# Mutating an antibody Fv against a cyclophilin-like protein

The starting design is an antibody Fv modelled on a cyclophilin TM1367-like domain-containing protein from Chloroflexota.

Target: MEGRKIRIEIEGLEFTIEINSTQLADLVWDKLPMEASINLWGDEIYFQTDIEFEPNDLKQVVGIGDVAFWPPGKALCLFFGQTPMSTRDEIRPASGVDVFGKLLVEPKLLKVVKPGQSINLAKVQDLS

Starting design: VH: EVQLQQSGVELVRAGSSVKMSCKASGYTFTGYAMNWVKQRPGQGLEWIGYNLPNYNFTAYNEKFKGKTTLTVDKSSSTAYMQLRSLTSEDSAVYFCAREILRRQTFAFDYWGQGTTLTVSS VL: DIQMTQIPSSLSASLGDRVSISCRASQDVFYNLNWYQQKPDGTIKLLIYFADTLESGVPSRFSGSGSGTDYSLTISNLEQEDIATYFCQQSFDVPETFGGGTKLEIK

The predicted pose of the binder on its target:
């Protein structure tokens, strides 16, 4: 089953993510479009949202390309490499996250983003 | 077999420009970043920048941003580097290198043979 | 920019020796530390990536170690073909940066 896709733009950099069919993913979808200013924490882009959600399956280890929700900051997170909490073999968020999507982009692309840049998220238009 | 074949030795006058090439074979060109690296005689290696061919994206080391233009031709699997306003400081060997993600890190797994540029006054 | 300090800049050793090369980053690179060998003819190849993982085809006498800001390359049982200049590279942050190199000679 093909997942819903979100277009992301960061100052001329454009790519997509694919989200799953969970309740969290539906909440994210229904809040689109979004605009925010990004923060970086190692190889993690994150930004605060107004999403209210209490996950019941939090992950302490993530992978390169995971897209997640971090409840304490009500933040969306894009993981593209190691974070300050990572171990040698595990990429770790600051605390448990709910993974609901994946990047459809080469992680190298995200290495050039800077804190404070604008991020825009929108539904991928359906062309027929 | 992965190969990166660079264009030949360049001898050029100061103030001119030069464009050198790096032809890739043995892999899907658009699947990997192509980097460029400078080595002046008796000095270390300096990263210039890369192209991500599949994304039509180029990143530069800020030090080289006004000096270089990095392009690709996907139909010929060839990367190009143009250097402009040449001075003696541009005399160096220039390498292209493919970059790959392995075990959560990026590394340059295949290198071209290098192109020697000599800038004469 | 992350500065990479590589020590020593040159070294001379005998066949069969064990030598080590130090690479220090100005900030944590989270194991994103690679080692390259440049032969006297100018050709460059990857030896080690992710601090300690050997690239395919690299002899097991090469090993890497370290974490945080401090990394090292060790060559045991030195052979004539190991005459080269060795460079470390951090690939964590843009711009990617290299150490100054270590020229190894066999006496």
């Amino acid at each position: 089953m093909e997942g819903r896709k979100i277009r992301i733009e960061i100052e001329g950099l454009e790519f997509t993510i694919e989200i799953n069919s969970t309740q969290l993913a539906d909440l994210v979808w229904d809040k689109l479009p979004m605009e925010a200013s990004i923060n970086l924490w190692g190889d993690e882009i994150y930004f605060q949202t107004d999403i209210e959600f209490e996950p019941n399956d939090l992950k302490q280890v993530v992978g390169i390309g995971d897209v997640a929700f971090w409840p304490p900051g009500k933040a969306l997170c894009l993981f593209f490499g190691q974070t300050p909490m990572s171990t040698r073999d595990e990429i770790r968020p600051a605390s448990g996250v709910d993974v609901f999507g994946k990047l459809l982009v080469e992680p190298k692309l995200l290495k050039v983003v800077k804190p404070g840049q604008s991020i825009n998220l929108a539904k991928v238009q359906d062309l027929s | 077999e992965v190969q990166l074949q660079q264009s030949g030795v360049e001898l050029v006058r100061a103030g001119s420009s030069v464009k050198m090439s790096c032809k890739a074979s043995g892999y899907t060109f658009t699947g990997y970043a192509m980097n460029w690296v400078k080595q002046r005689p008796g000095q270390g290696l300096e990263w210039i920048g890369y192209n991500l061919p599949n994304y039509n994206f180029t990143a530069y080391n800020e030090k080289f941003k006004g000096k270089t233009t990095l392009t690709v031709d996907k139909s010929s699997s060839t990367a190009y580097m143009q250097l402009r306003s040449l001075t003696s400081e541009d005399s160096a060997v220039y390498f292209c290198a493919r970059e790959i993600l392995r075990r959560q890190t990026f590394a340059f797994d295949y290198w071209g043979q290098g192109t020697t540029l000599t800038v004469s006054s | 920019d992350i500065q990479m300090t590589q020590i020593p800049s040159s070294l001379s050793a005998s066949l069969g020796d064990r030598v080590s090369i130090s690479c220090r980053a100005s900030q944590d690179v989270f194991y994103n530390l690679n080692w390259y060998q440049q032969k006297p003819d100018g050709t460059i190849k990857l030896l080690i990536y992710f601090a300690d993982t050997l690239e395919s085809g690299v002899p097991s006498r090469f090993s890497g170690s370290g974490s945080g800001t401090d990394y090292s390359l060790t060559i045991s049982n030195l052979e004539q073909e190991d005459i080269a200049t060795y460079f470390c590279q951090q690939s964590f942050d843009v711009p990617e940066t290299f150490g100054g190199g270590t020229k190894l000679e066999i006496k």

Fv residues are labelled HC (heavy chain) or LC (light chain) and numbered sequentially along each; unlabelled residues belong to the target. HC Glu99 and LC Glu96 form salt bridges with Lys108 in a target helix, while CDR-H2 covers a neighbouring hydrophobic patch. CDR-H3, CDR-L1 and CDR-L2 meet the loop running from Gln82 to Ile91. All structures and binding outcomes here are computed, not measured.

## HC p.Gln104Arg + LC p.Phe30Tyr

HC Gln104 packs against Ile64 and Ile91 and hydrogen-bonds to Gln82 and the Asp89 backbone. LC Phe30 lies against Gln82, Thr83 and Pro84. The variant's affinity probably rises above that of the starting design, making it the running best.

HC Arg104 adds packing on Asp89 and bonds to the Arg88 backbone, while the LC Tyr30 backbone bonds to Gln82. Arginine's reach may suit this polar loop, though either mutation could be responsible.

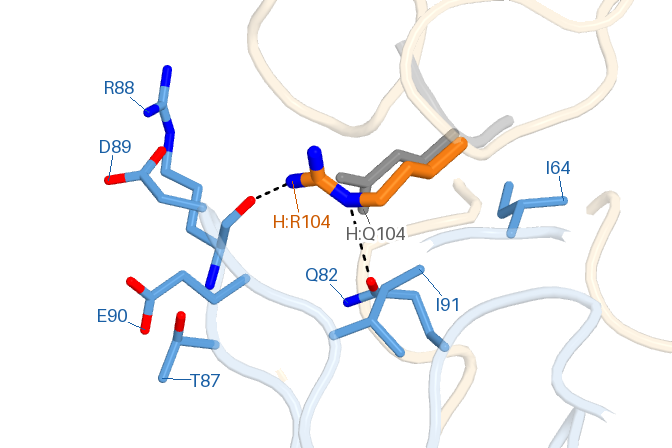
HC p.Gln104Arg (old side chain gray, new orange) with target residues Ile64, Gln82, Arg88, Asp89 and Ile91 (blue). These views use one predicted model apiece and draw its polar contacts as dashes; only those that persist from model to model count as bonds in the text.

## HC p.Arg103Asp + LC p.Tyr31Trp

HC Arg103 sits near the like-charged Arg88, and LC Tyr31 rests on Thr87 and Arg88. With these mutations, binding would probably be improved, so both are carried forward.

HC Asp103 merely grazes Ile64, and LC Trp31 keeps the tyrosine's partners. Relieved repulsion, a broader ring against Arg88, or both may explain the gain.

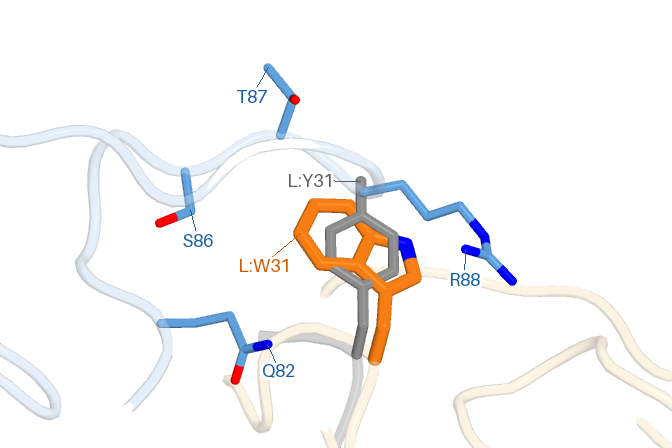
LC p.Tyr31Trp with Thr87 and Arg88.

## LC p.Tyr30Thr + LC p.Thr53Glu

LC Tyr30 packs against Gln82 and Pro84, and LC Thr53 hydrogen-bonds to Arg88. Judged against the running best, the pair confers greatly diminished predicted binding and is discarded.

LC Glu53 gains a salt bridge to Arg88, but LC Thr30 misses Pro84, and nearby hydrogen bonds to Gln82 disappear. The lost ring may outweigh the new charge pair.

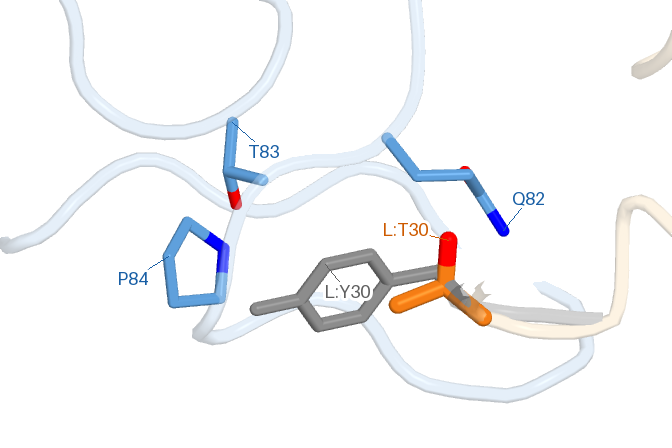
LC p.Tyr30Thr with Gln82, Thr83 and Pro84.

## HC p.Tyr50Ile + LC p.Phe92Gln

HC Tyr50 touches Lys108. LC Phe92 covers Gly42 and Asp43, its backbone bonding to Lys111. This variant is predicted to be less able to bind and is set aside.

HC Ile50 still touches Lys108, while LC Gln92 trades packing for a hydrogen bond to Asp43. That bond may poorly replace an aromatic surface, since water offers similar bonds.

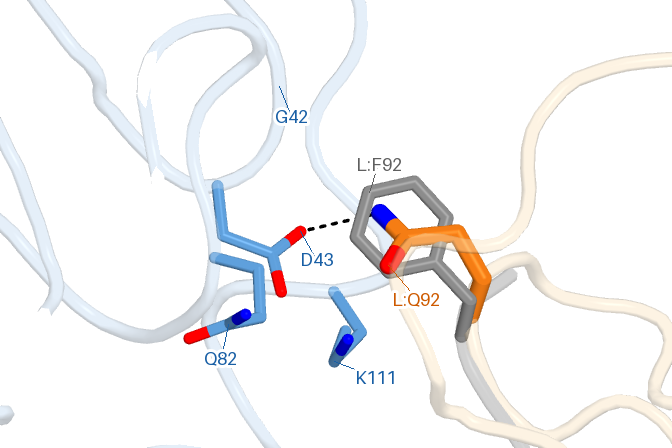
LC p.Phe92Gln with Gly42, Asp43 and Lys111.

## HC p.Leu52Gly + LC p.Phe50Asp

HC Leu52 contacts Glu106 and Leu109; LC Phe50 lies against Arg88. Affinity probably sinks far below the running best, which stands.

The model cannot place this variant reliably. Removing hydrophobic bulk at both sites may cost more than an acid near Arg88 could repay.

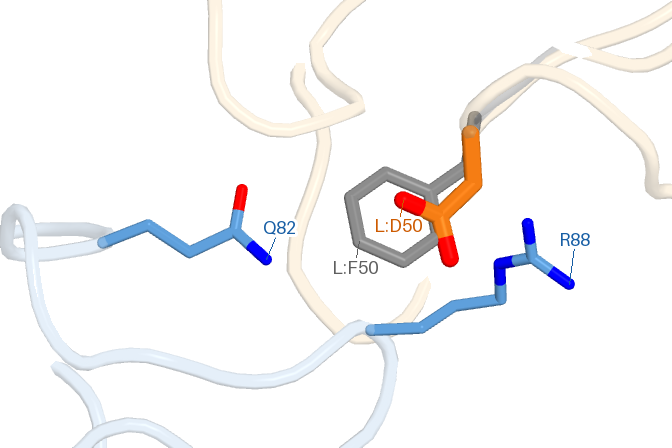
LC p.Phe50Asp with Gln82 and Arg88.

## HC p.Tyr55Glu + HC p.Phe106Tyr

HC Tyr55 packs on Val105 and Glu106, bonding to the latter's backbone. HC Phe106 touches Glu106, Lys108 and Lys111. These mutations would probably improve binding, and the variant becomes the running best.

HC Glu55 retains the Val105 contact and backbone bond. HC Tyr106 keeps its packing and adds hydrogen bonds to Glu106 and the Lys108 backbone. Its hydroxyl is a plausible contributor, although neither mutation is tested alone.

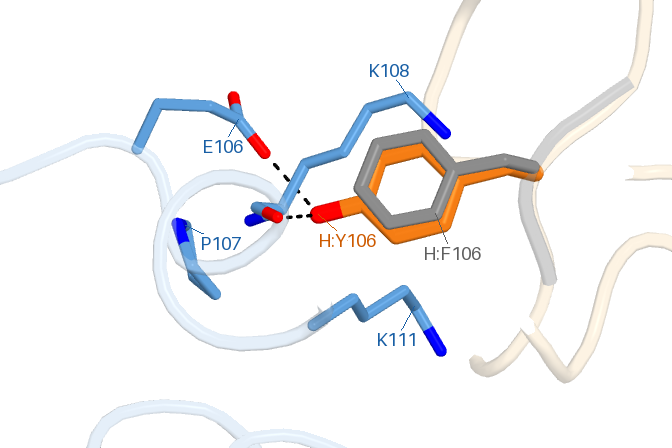
HC p.Phe106Tyr with Glu106, Lys108 and Lys111.

## HC p.Phe57Ile + LC p.Phe50Trp

HC Phe57 spans Leu13, Leu109 and Val112, while LC Phe50 meets Arg88. Against the running best, the pair confers much weaker predicted binding and is dropped.

LC Trp50 touches Gln82 as well as Arg88, but HC Ile57 reaches only Leu109, and HC Glu55 loses its contacts. The hydrophobic patch may need a ring's breadth.

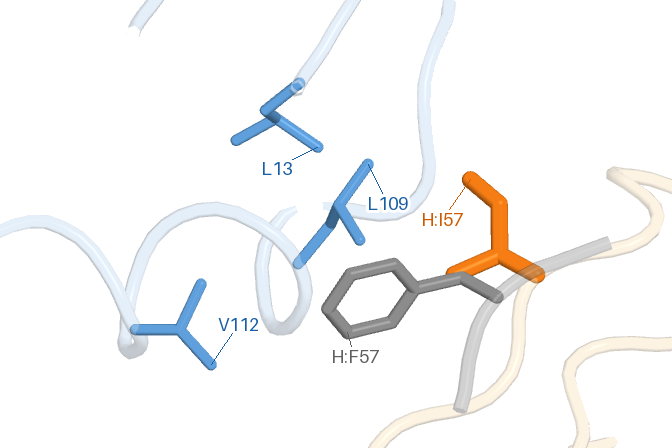
HC p.Phe57Ile with Leu13, Leu109 and Val112.

## HC p.Tyr106Gln + LC p.Trp31Asn

HC Tyr106 packs and hydrogen-bonds around Glu106 and Lys108, and LC Trp31 covers Thr87 and Arg88. The variant is expected to be far less able to bind and is not retained.

No dependable complex emerges. Small amides probably cannot replace rings that lie along lysine and arginine side chains.

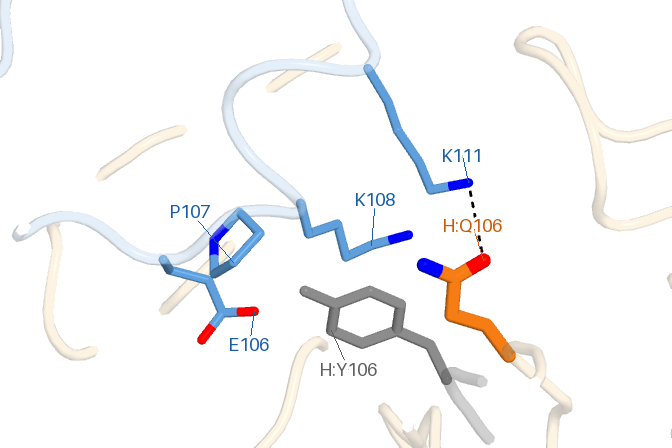
HC p.Tyr106Gln with Glu106, Lys108 and Lys111.

## HC p.Leu52Pro + LC p.Tyr30Phe

HC Leu52 rests on Glu106 and Leu109, and LC Tyr30 on Gln82 and Pro84. Affinity probably falls well below the running best, which remains in place.

LC Phe30 preserves the tyrosine's contacts. HC Pro52 keeps only Leu109, and HC Glu55 disengages, suggesting that proline distorts CDR-H2.

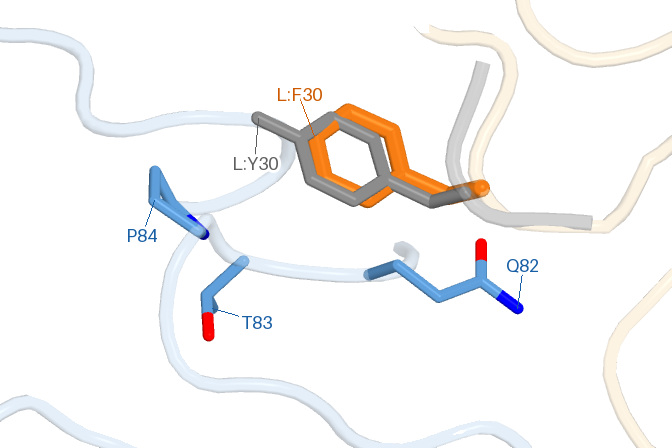
LC p.Tyr30Phe with Gln82, Thr83 and Pro84.

## LC p.Tyr30His + LC p.Phe92Glu

LC Tyr30 and LC Phe92 both touch Gln82, and also cover Pro84 and Gly42–Asp43, respectively. If these mutations were made, binding would probably be severely compromised, so neither is kept.

LC His30 only brushes Gln82, and LC Glu92 retains just its backbone bond to Lys111. Lost packing is the likely cause, perhaps compounded by repulsion from Asp43.

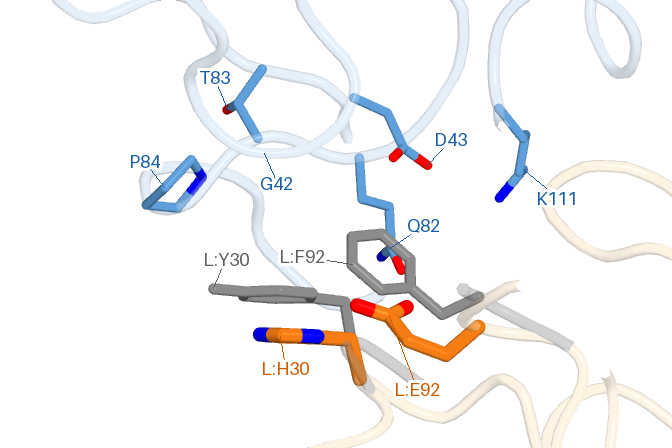
LC p.Tyr30His + LC p.Phe92Glu with Gly42, Asp43, Gln82, Pro84 and Lys111.

## HC p.Ala33Gln + LC p.Trp31Thr

HC Ala33 touches Lys108; LC Trp31 packs against Thr87 and Arg88. Judged against the running best, the pair sharply diminishes predicted binding and is discarded.

HC Gln33 adds packing and a hydrogen bond to Glu106, but LC Thr31 scarcely reaches Arg88. Uncovering that loop may outweigh the added contacts.

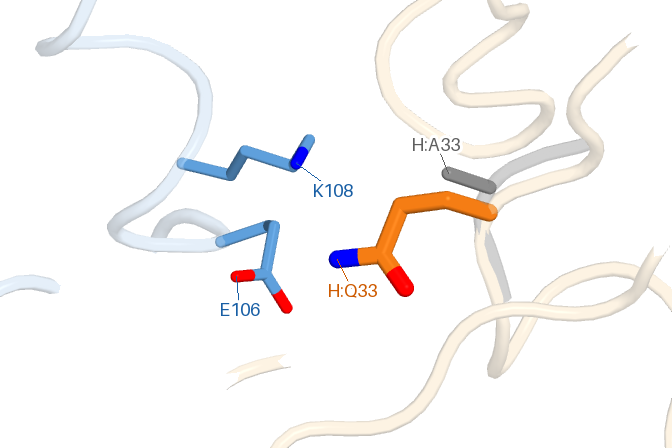
HC p.Ala33Gln with Glu106 and Lys108.

## HC p.Tyr106Asp + LC p.Phe92Asn

HC Tyr106 engages Glu106, Lys108 and Lys111, while LC Phe92 covers Gly42, Asp43 and Gln82. The variant is predicted to bind less well and is set aside.

HC Asp106 just grazes Lys111, and LC Asn92 keeps only the backbone bond. Both seem too short to replace the rings. The contacts do not explain why the decline is milder than in other variants lacking HC Tyr106.

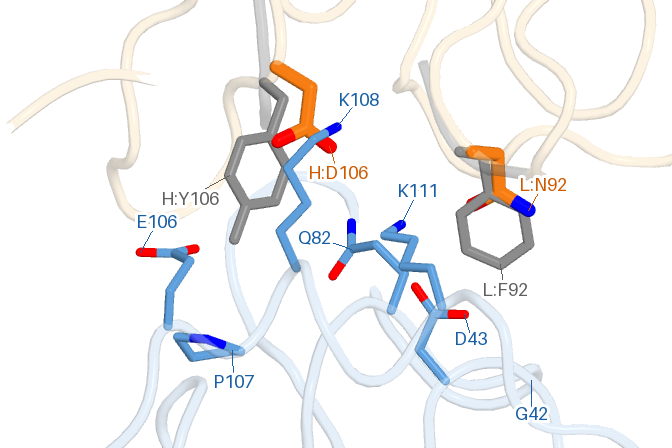
HC p.Tyr106Asp + LC p.Phe92Asn with Gly42, Asp43, Glu106, Lys108 and Lys111.

## HC p.Tyr106Gln + LC p.Tyr30Ile

HC Tyr106 lies against the helix at Lys108 and Lys111, and LC Tyr30 against Gln82 and Pro84. Affinity probably sinks far below the running best, which is retained.

HC Gln106 touches only Lys108, without hydrogen bonds, and LC Ile30 misses Pro84. Neither polarity nor hydrophobicity alone appears to substitute for tyrosine's shape.

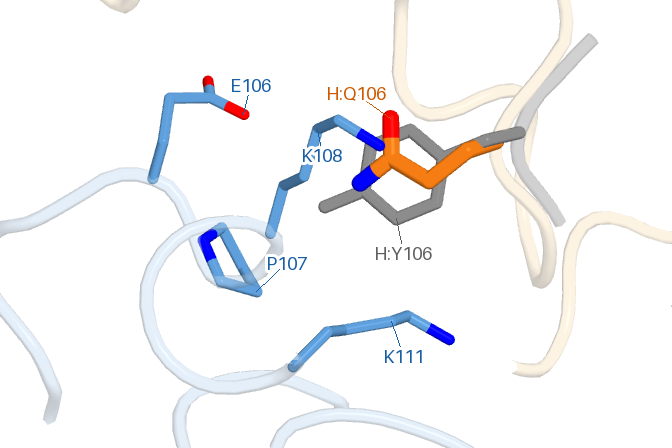
HC p.Tyr106Gln with Glu106, Lys108 and Lys111.

## HC p.Arg104Lys + LC p.Trp31Asp

HC Arg104 now forms a salt bridge with Asp89, packs on Ile91 and bonds to the backbone of the like-charged Arg88. LC Trp31 covers Thr87 and Arg88. These mutations would probably compromise binding and are not carried forward.

HC Lys104 keeps the packing but loses the salt bridge, bonding to the Asp89 backbone instead. LC Asp31 pairs with Arg88, which may partly offset the missing ring.

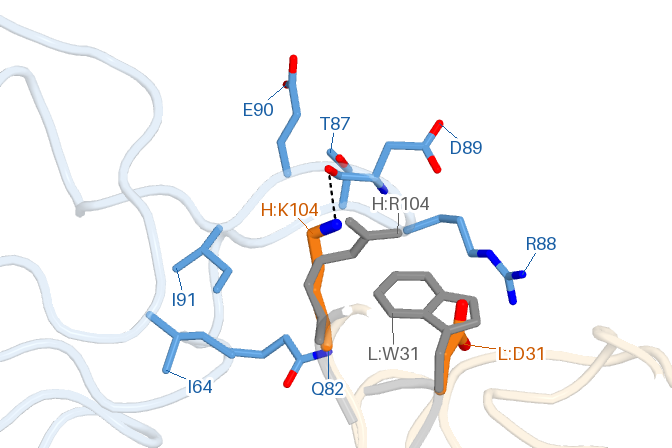
HC p.Arg104Lys + LC p.Trp31Asp with Thr87, Arg88, Asp89 and Ile91.

## HC p.Phe57Tyr + LC p.Glu96Arg

HC Phe57 sits on Leu13, Leu109 and Val112, and LC Glu96 pairs with Lys108. Against the running best, the pair confers greatly reduced predicted binding and is dropped.

The model finds no convincing arrangement. Reversing the charge beside Lys108 is the likelier cause, though a hydroxyl may also suit the hydrophobic patch poorly.

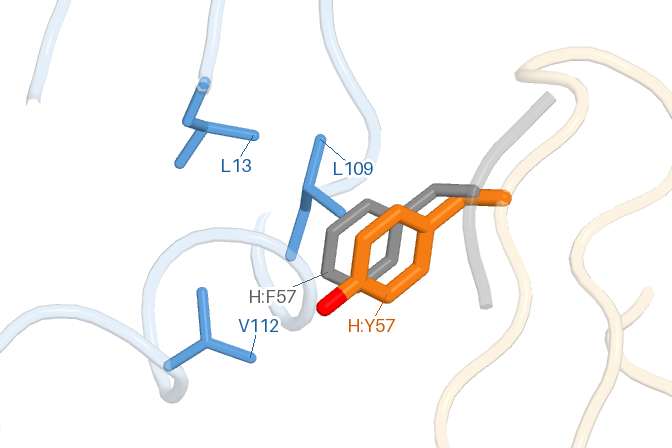
HC p.Phe57Tyr with Leu13, Leu109 and Val112.

## LC p.Asp52Asn + LC p.Glu96Arg

LC Asp52 and LC Glu96 form salt bridges with Arg88 and Lys108, respectively. The variant is expected to be much less able to bind, and the running best stands.

Again, the binder's placement is uncertain. Neutralizing one acid and reversing the other probably undoes the charge match with the target.

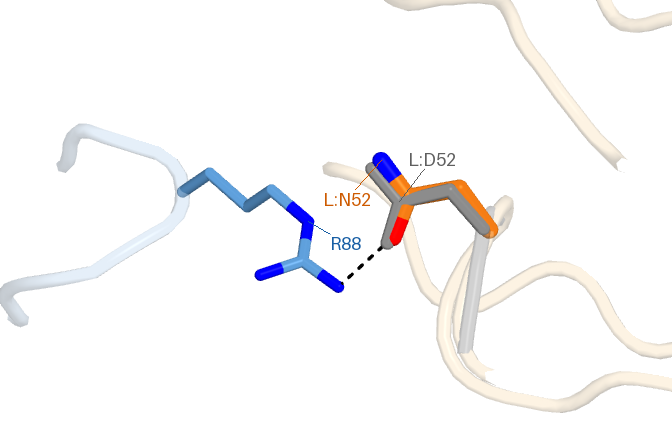
LC p.Asp52Asn with Arg88.

## The final design and what the target favors

The best design carries HC p.Tyr55Glu + HC p.Arg103Asp + HC p.Gln104Arg + HC p.Phe106Tyr + LC p.Phe30Tyr + LC p.Tyr31Trp. Its interface is confidently modelled, and its predicted binding far exceeds that of the start.

Final design: VH: EVQLQQSGVELVRAGSSVKMSCKASGYTFTGYAMNWVKQRPGQGLEWIGYNLPNENFTAYNEKFKGKTTLTVDKSSSTAYMQLRSLTSEDSAVYFCAREILRDRTYAFDYWGQGTTLTVSS VL: DIQMTQIPSSLSASLGDRVSISCRASQDVYWNLNWYQQKPDGTIKLLIYFADTLESGVPSRFSGSGSGTDYSLTISNLEQEDIATYFCQQSFDVPETFGGGTKLEIK

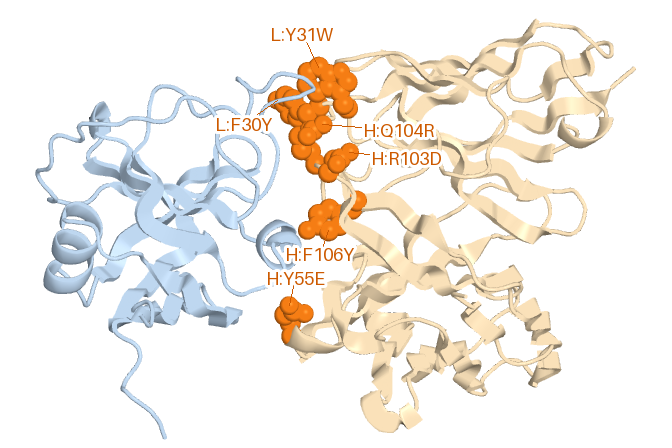
The final complex, with the target pale blue, the binder pale orange and the mutated side chains as orange spheres.

Because mutations come in pairs, preferences at single positions are inferences. The predictions favor meeting the target's basic residues with both acids and rings. HC Glu99, LC Glu96 and HC Tyr106 engage Lys108, while LC Asp52, LC Trp31 and LC Phe50 engage Arg88.

They also favor hydrophobic HC Leu52 and HC Phe57 around Leu109, aromatic LC Tyr30 over Gln82 and Pro84, and LC Phe92 over Gly42 and Asp43. The long, basic HC Arg104 suits Asp89. They disfavor glycine or proline at HC position 52, positive charge facing Lys108, and giving up these rings, even in exchange for a new hydrogen bond or salt bridge.